# Mutating an antibody Fv against a Rhodovarius HPt domain

A histidine stands out from a helical run of mostly small residues in the target, an HPt domain-containing protein from Rhodovarius crocodyli. Nothing was measured: all structures and outcomes here were computed predictions.

Target sequence: MTRAYEAIDKIRSEVSTDYAGHQPSAVELSRLRSSLHALRGAASHVSDALPLSHCTPELLQAEGTILLAATAEVQAFRRRHPLGRRAA

Starting Fv: VH: EVQLQESGPSLVKPSQTLSLTCSVTGVSIKFLLANWIRKFPGNKFEYMGYIFVGDITYYNPSLKSRISFTRDTSKNQFYLKLNSVTTEDTATYYCAIGENKIWGAGTTVTVSS VL: DVVMTQSPVSLPVSLGDQASISCRSSQSVLGNNGNNLLHWFLQKPGQSPKLLIYKASNRNSGVPDRFSGSGSGTDFTFKISRVEAEDLGVYFCFQYAHLPPTFGGGTKLEIK

Folding the sequences together gives this model.
């Protein structure tokens, strides 16, 4: 079972590896990294605090929303900066 | 870089509603915890609550039903309303984002007749 | 509510001294994933709080290595190995493992 913060860490690592040294996307990659950092922090809050403090259903549902947002941002970034076989 | 600034009245009369705005620059609040914290005279902090993704809120039970938060992600602002204030609500009010990682400068609110 | 007890309330030091601040919680702040959900902040006069140590023992970006945190569960310690003038102010511990999140009462670090 994978928590959203773990999935976001994997996505961050993959996109950073795939685009290492890719100059045309460097500014947008920096913006994406900042957005993913914020999303990862939000997911970590859900994961770290909820089991100790009686989570609400809304906060548990927010975990899925956060992961979907991270996935969508990365997918949009990859569409704007497609890489060939070496990126895949 | 990232900056937060609280704004609102510095003086409020008892029984009125305190309304504060936190304006954020340098990062979008859309997916961040947006927190309100206050510091009473005597160095006592109280965590008031947060607003989060999907406008999900948490309120400290000490504030019961007197408090409400909203936000406007298009303006990158989030808001506090505290109803029926008394002199015991006199404090410096801070906004903060994330898990209280970055704080605003704070705004001092005095409740006095 | 989880009570966070800091000691001492006031800590007079000479520049260059070591400083040690205790924070004790009335309930464990250890999370399911092994993280202690406890932060240390410094508030200097006229300034907003600054995060120094997150999750009990991790220095925030830009925080000098003379600052450290340790402990687990209910007992936590914050240390400054060599106090400098810029370190003066009030230190707070903060737990977010239990709702509502709560702060310690503060420890004022001041010159003898």

HC and LC mark the antibody's heavy- and light-chain residues, numbered sequentially along each chain; all other residues are the target's. Each mutant was made from, and compared with, the best design so far.

## LC N32D

LC N32, in CDR-L1, had no assignable contacts because the starting Fv could not be placed reliably. In predicted binding, aspartate was a step backward. Placement remained uncertain, leaving the loss unexplained.

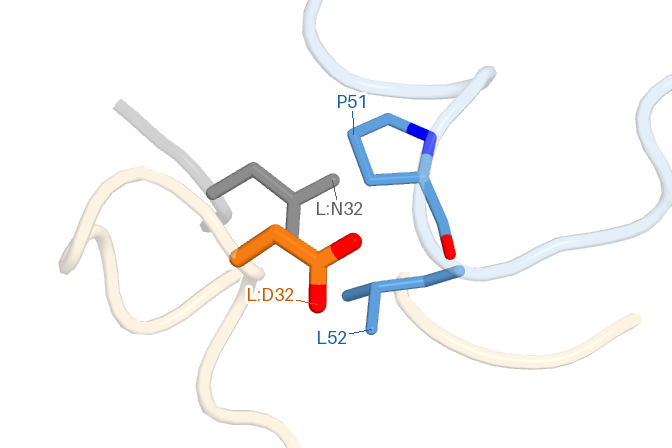
LC N32D near P51 and L52, with the old side chain gray, the new one orange and target residues blue. These views use one predicted model apiece and draw its polar contacts as dashes; the text counts only contacts that most of the models share.

## LC N32W

The same unplaced asparagine became tryptophan. This improved predicted binding and was kept. LC W32 lay against P51 and hydrogen-bonded to the S47 backbone, so its broad ring probably supplied an anchor.

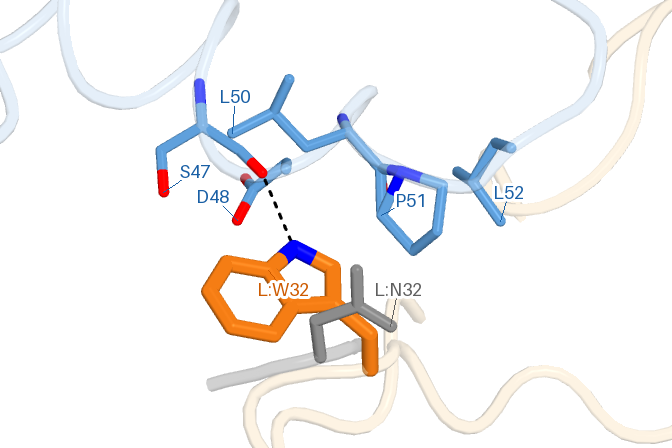
LC N32W near S47, D48, P51 and L52.

## HC F31I

HC F31, in CDR-H1, rested against L39 and A69. The model suggested that isoleucine left affinity far lower. No reliable pose remained; a shorter, branched side chain may not have spanned this nonpolar patch.

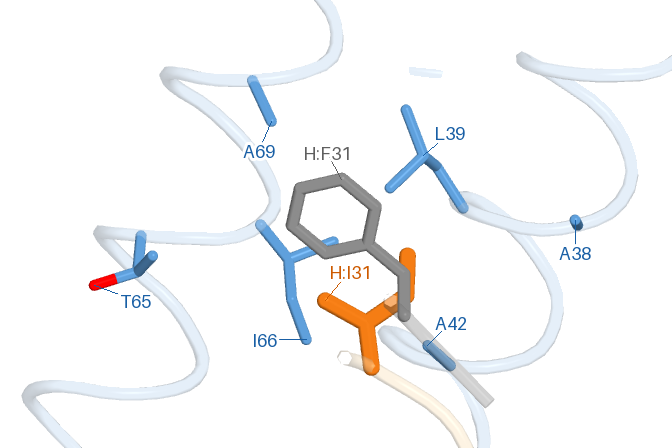
HC F31I near L39 and A69.

## LC A97Y

LC A97, in CDR-L3, grazed L52 and H54. The tyrosine mutant was predicted to be strongly affinity-lowering. The Fv lost its defined placement, perhaps because the rigid ring did not fit.

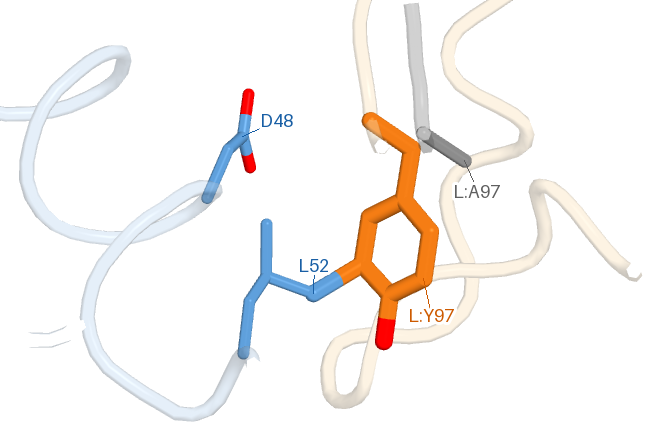
LC A97Y near D48 and L52.

## HC L33Y

HC L33, in CDR-H1, leaned on H45. For modelled binding, tyrosine was a setback. The pose became uncertain, so no contacts explained the result.

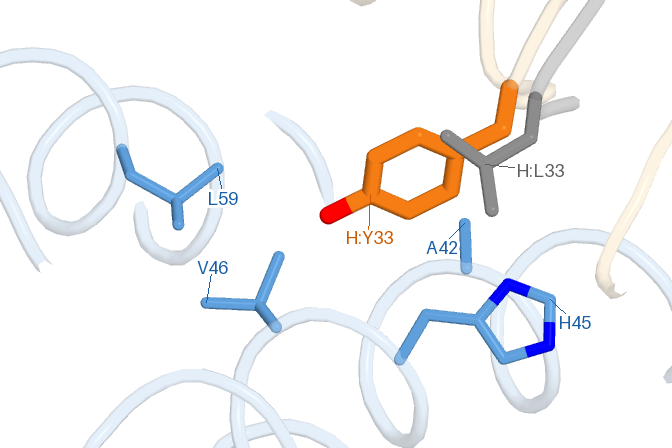
HC L33Y near A42, H45 and V46.

## HC L33Y, HC V53I and LC A97L

HC L33 touched H45, HC V53 in CDR-H2 met A62, T65 and I66, and LC A97 brushed L52 and H54. Together, the mutations greatly improved predicted binding, and all were carried forward.

The Fv shifted, bringing HC Y33 against A42, HC I53 against T65 and I66, and LC L97 against A49 and L52. HC K30 gained a salt bridge to E73, and HC E99 escaped the like charge of D48. Since HC L33Y had hurt alone, its effect apparently depended on context; no single mutation could be credited.

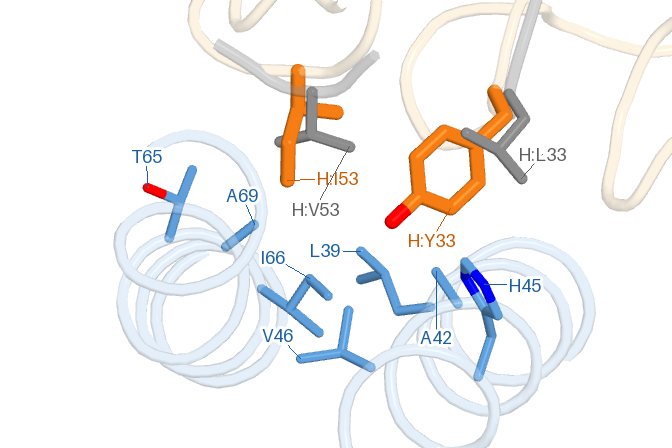
HC V53I and HC L33Y near A42, H45, T65 and I66, with the old binder laid onto the new pose.

## LC L99H

LC L99, in CDR-L3, had no lasting target contact. The model put affinity higher with histidine, which was retained. LC H99 lay against E58 and hydrogen-bonded to it, plausibly suiting the carboxylate better than leucine could. LC W32 also reached L52.

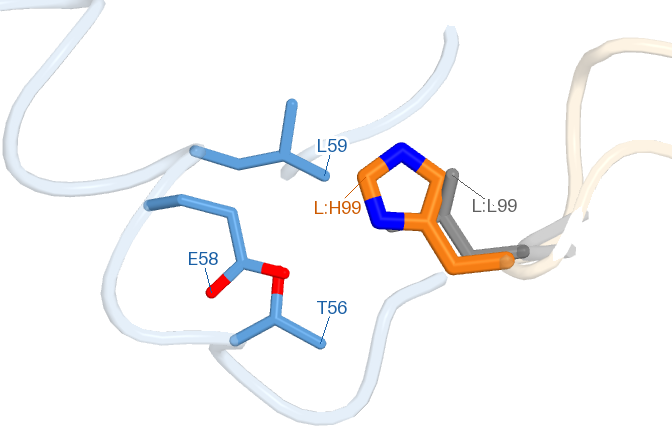
LC L99H near T56, E58 and L59.

## HC L32V and HC Y33R

These CDR-H1 neighbors covered A38 and A42, respectively. The double mutant was computed to be strongly affinity-lowering. HC V32 still met A38, while HC R33 hydrogen-bonded to H45 but left A42. Contacts with T65, I66 and L52 were lost elsewhere, so reduced nonpolar packing may have outweighed the new bond.

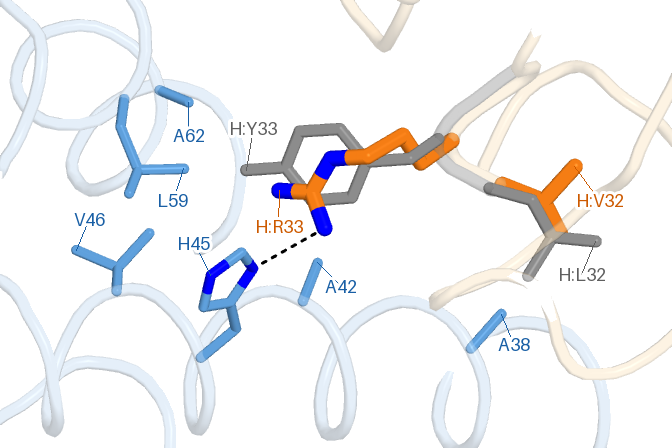
HC Y33R and HC L32V near A38, A42 and H45.

## HC I53S

HC I53 sat against T65 and I66. In predicted binding, serine was neither a clear gain nor a loss, and isoleucine stayed. HC S53 only skimmed T65, suggesting that bulk here was dispensable.

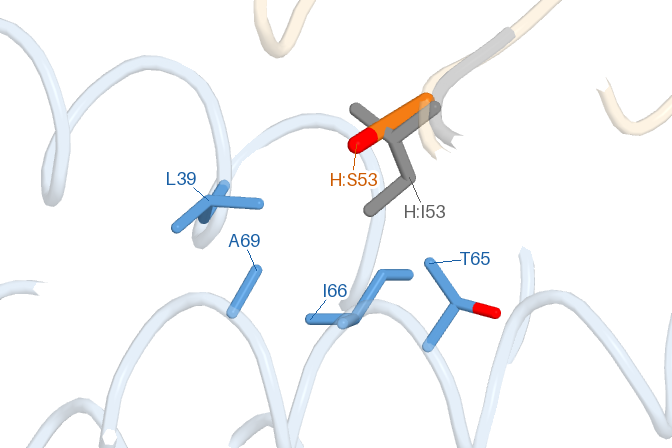
HC I53S near T65 and I66.

## HC V27H

HC V27, in CDR-H1, made no consistent target contact. Histidine had little effect on predicted binding and was not adopted. It hydrogen-bonded to S34, but such a peripheral bond may merely have replaced one with water.

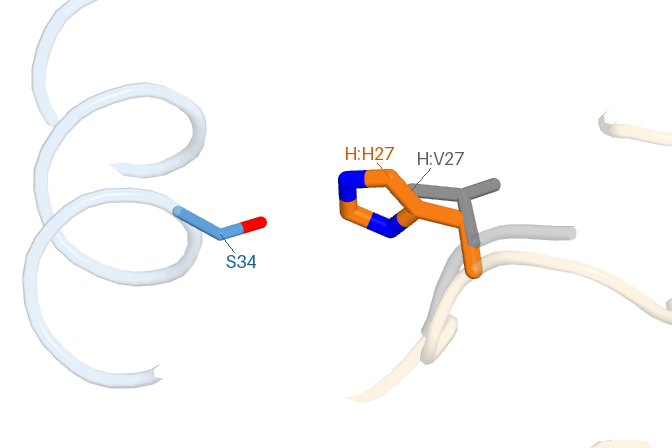
HC V27H near S34.

## HC L32R and HC F52G

HC L32 touched A38, and HC F52 in CDR-H2 spanned A42, A62 and I66. The model suggested that this pair left affinity much lower. No dependable pose survived. Removing the ring or placing a charge beside A38 could each have been responsible.

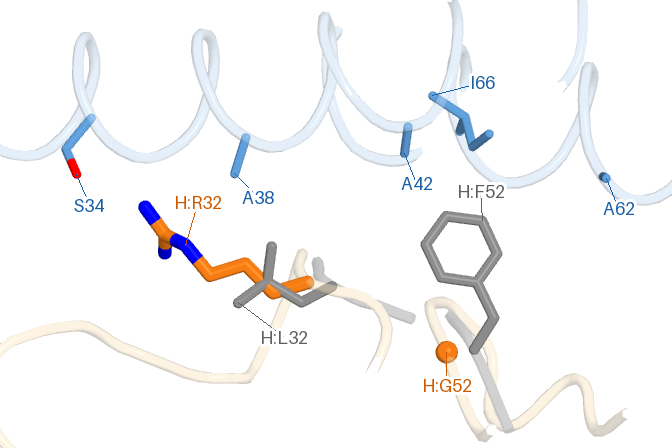
HC L32R and HC F52G near A38, A42, A62 and I66.

## HC F52N, HC Y58K and LC L30T

HC F52 covered A42, A62 and I66, HC Y58 lay along E58, and LC L30 grazed L52. The triple mutant was predicted to be sharply affinity-lowering. None of the new residues held a target contact, and nearby HC I53 and HC I56 lost packing. New CDR-L1 hydrogen bonds apparently could not offset the loosened CDR-H2.

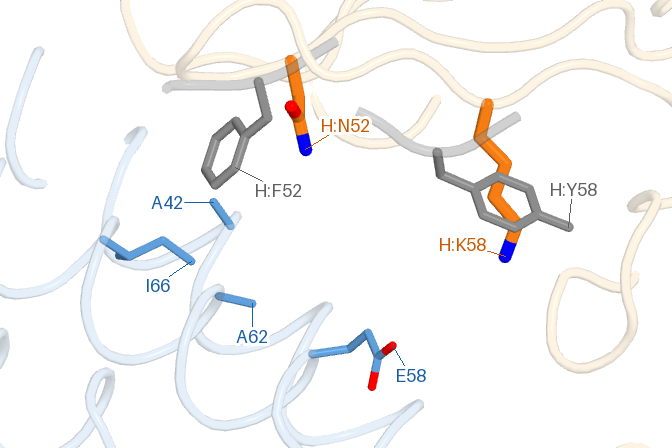
HC F52N and HC Y58K near A42, E58, A62 and I66.

## HC Y58K

Here only the tyrosine lying against E58 was replaced. For predicted binding, lysine was a large step backward. It formed a salt bridge with E58, but HC F52 lost A62 and HC I56 lost E58 and A62. The ring probably supported the loop's packing in a way that an exposed ion pair could not.

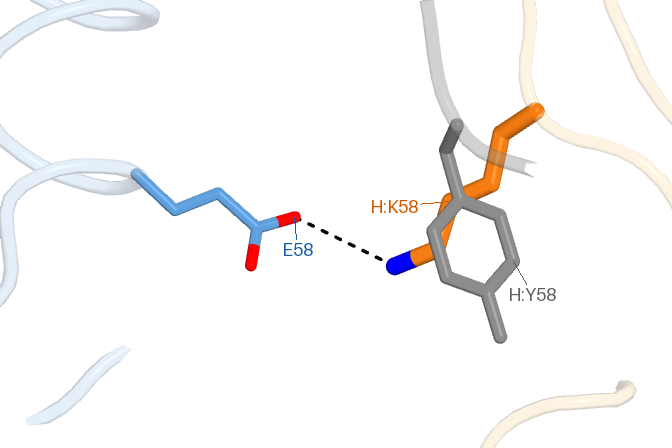
HC Y58K near E58.

## HC I53D

HC I53, against T65 and I66, became aspartate. This greatly weakened modelled binding. The Fv could no longer be placed with confidence. As serine had been tolerated, the likely cause was charge beside a largely nonpolar surface rather than lost bulk.

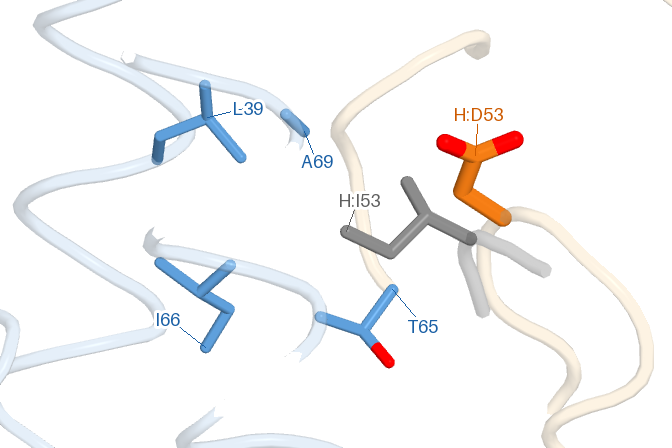
HC I53D near L39, T65, I66 and A69, with the mutant laid onto the earlier design's pose.

## HC K30L, LC L37W and LC Y96W

HC K30 paired with E73, LC L37 touched D48, and LC Y96 rested on H45. The model suggested that the three mutations left affinity lower. LC W37 reached S44, H45 and D48, and LC W96 kept the H45 contacts. However, HC L30 made no steady contact, and LC W32 lost its backbone bond to D48. That loss and the missing salt bridge may have outweighed the added surface.

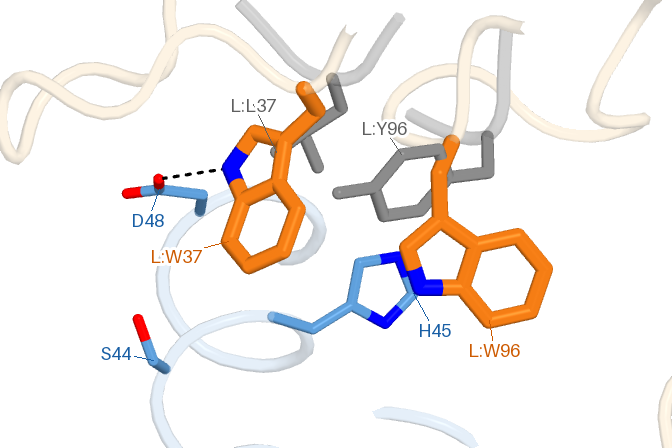
LC L37W and LC Y96W near S44, H45 and D48.

## HC Y33V, HC I53L and LC N35Y

HC Y33 met A42, HC I53 met T65 and I66, and LC N35 hydrogen-bonded to D48. This mutant was computed to be strongly affinity-lowering. Both new HC residues kept their partners, and HC V33 added H45, but LC Y35 disengaged and LC W32 lost its backbone bond to D48. Disruption around D48 was a plausible cause, though it was not isolated.

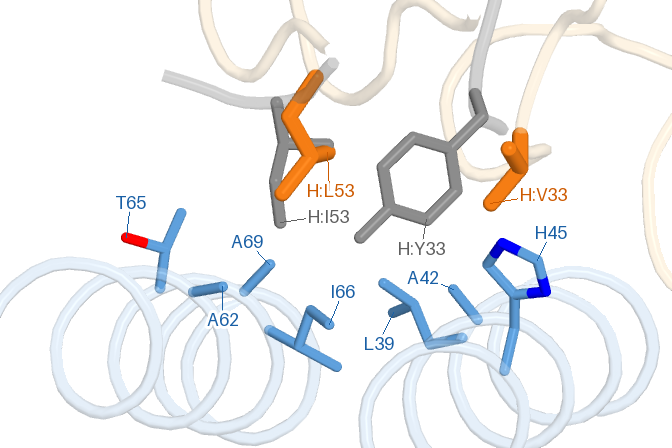
HC I53L and HC Y33V near A42, H45, T65 and I66.

## HC F31Y and LC P101D

HC F31 contacted S35, L39, A69 and E73, while LC P101 in CDR-L3 had no stable target contact. In predicted binding, the pair was an improvement, and both were kept. HC Y31 preserved the ring's contacts and added a hydrogen bond to E73, and HC Y33 gained one to H45. LC D101 stayed off the target, making the tyrosine the likelier contributor, though neither was tried alone.

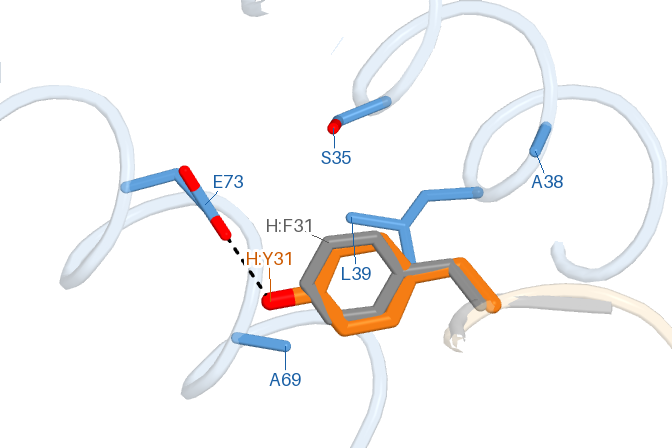
HC F31Y near S35, L39, A69 and E73.

## The resulting design

The best design overall carried HC F31Y, L33Y and V53I with LC N32W, A97L, L99H and P101D. It had a confidently modelled interface and was predicted to bind far better than the start.

Final Fv: VH: EVQLQESGPSLVKPSQTLSLTCSVTGVSIKYLYANWIRKFPGNKFEYMGYIFIGDITYYNPSLKSRISFTRDTSKNQFYLKLNSVTTEDTATYYCAIGENKIWGAGTTVTVSS VL: DVVMTQSPVSLPVSLGDQASISCRSSQSVLGWNGNNLLHWFLQKPGQSPKLLIYKASNRNSGVPDRFSGSGSGTDFTFKISRVEAEDLGVYFCFQYLHHPDTFGGGTKLEIK

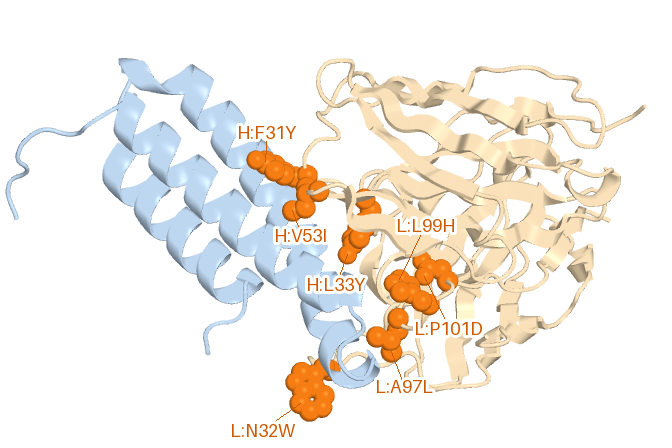
The final complex, with the target pale blue, the binder pale orange and side chains that differ from the start as orange spheres.

## What the target wanted

The predictions favored aromatic rings over the nonpolar helical surface: HC Y31 across L39 and A69, HC F52 over A42, A62 and I66, and LC W32 against P51 and L52. HC Y33 and LC Y96 flanked H45, although tyrosine at HC 33 was favored only alongside other mutations. Leucines at HC 32 and LC 97 covered A38 and A49/L52, while HC 53 accepted either isoleucine or small, neutral serine.

At the acidic residues, the favored design used HC K30 and HC Y31 for E73, and LC N35 and the backbones of LC W32 and LC N33 for D48. Near E58, the model preferred histidine at LC 99 and tyrosine at HC 58.

The predictions argued against aspartate at HC 53, isoleucine at HC 31, tyrosine at LC 97 and lysine at HC 58. Combinations that removed HC F52 or disturbed the bonds to D48 also fared poorly, and a new hydrogen bond or salt bridge generally did not repay lost packing.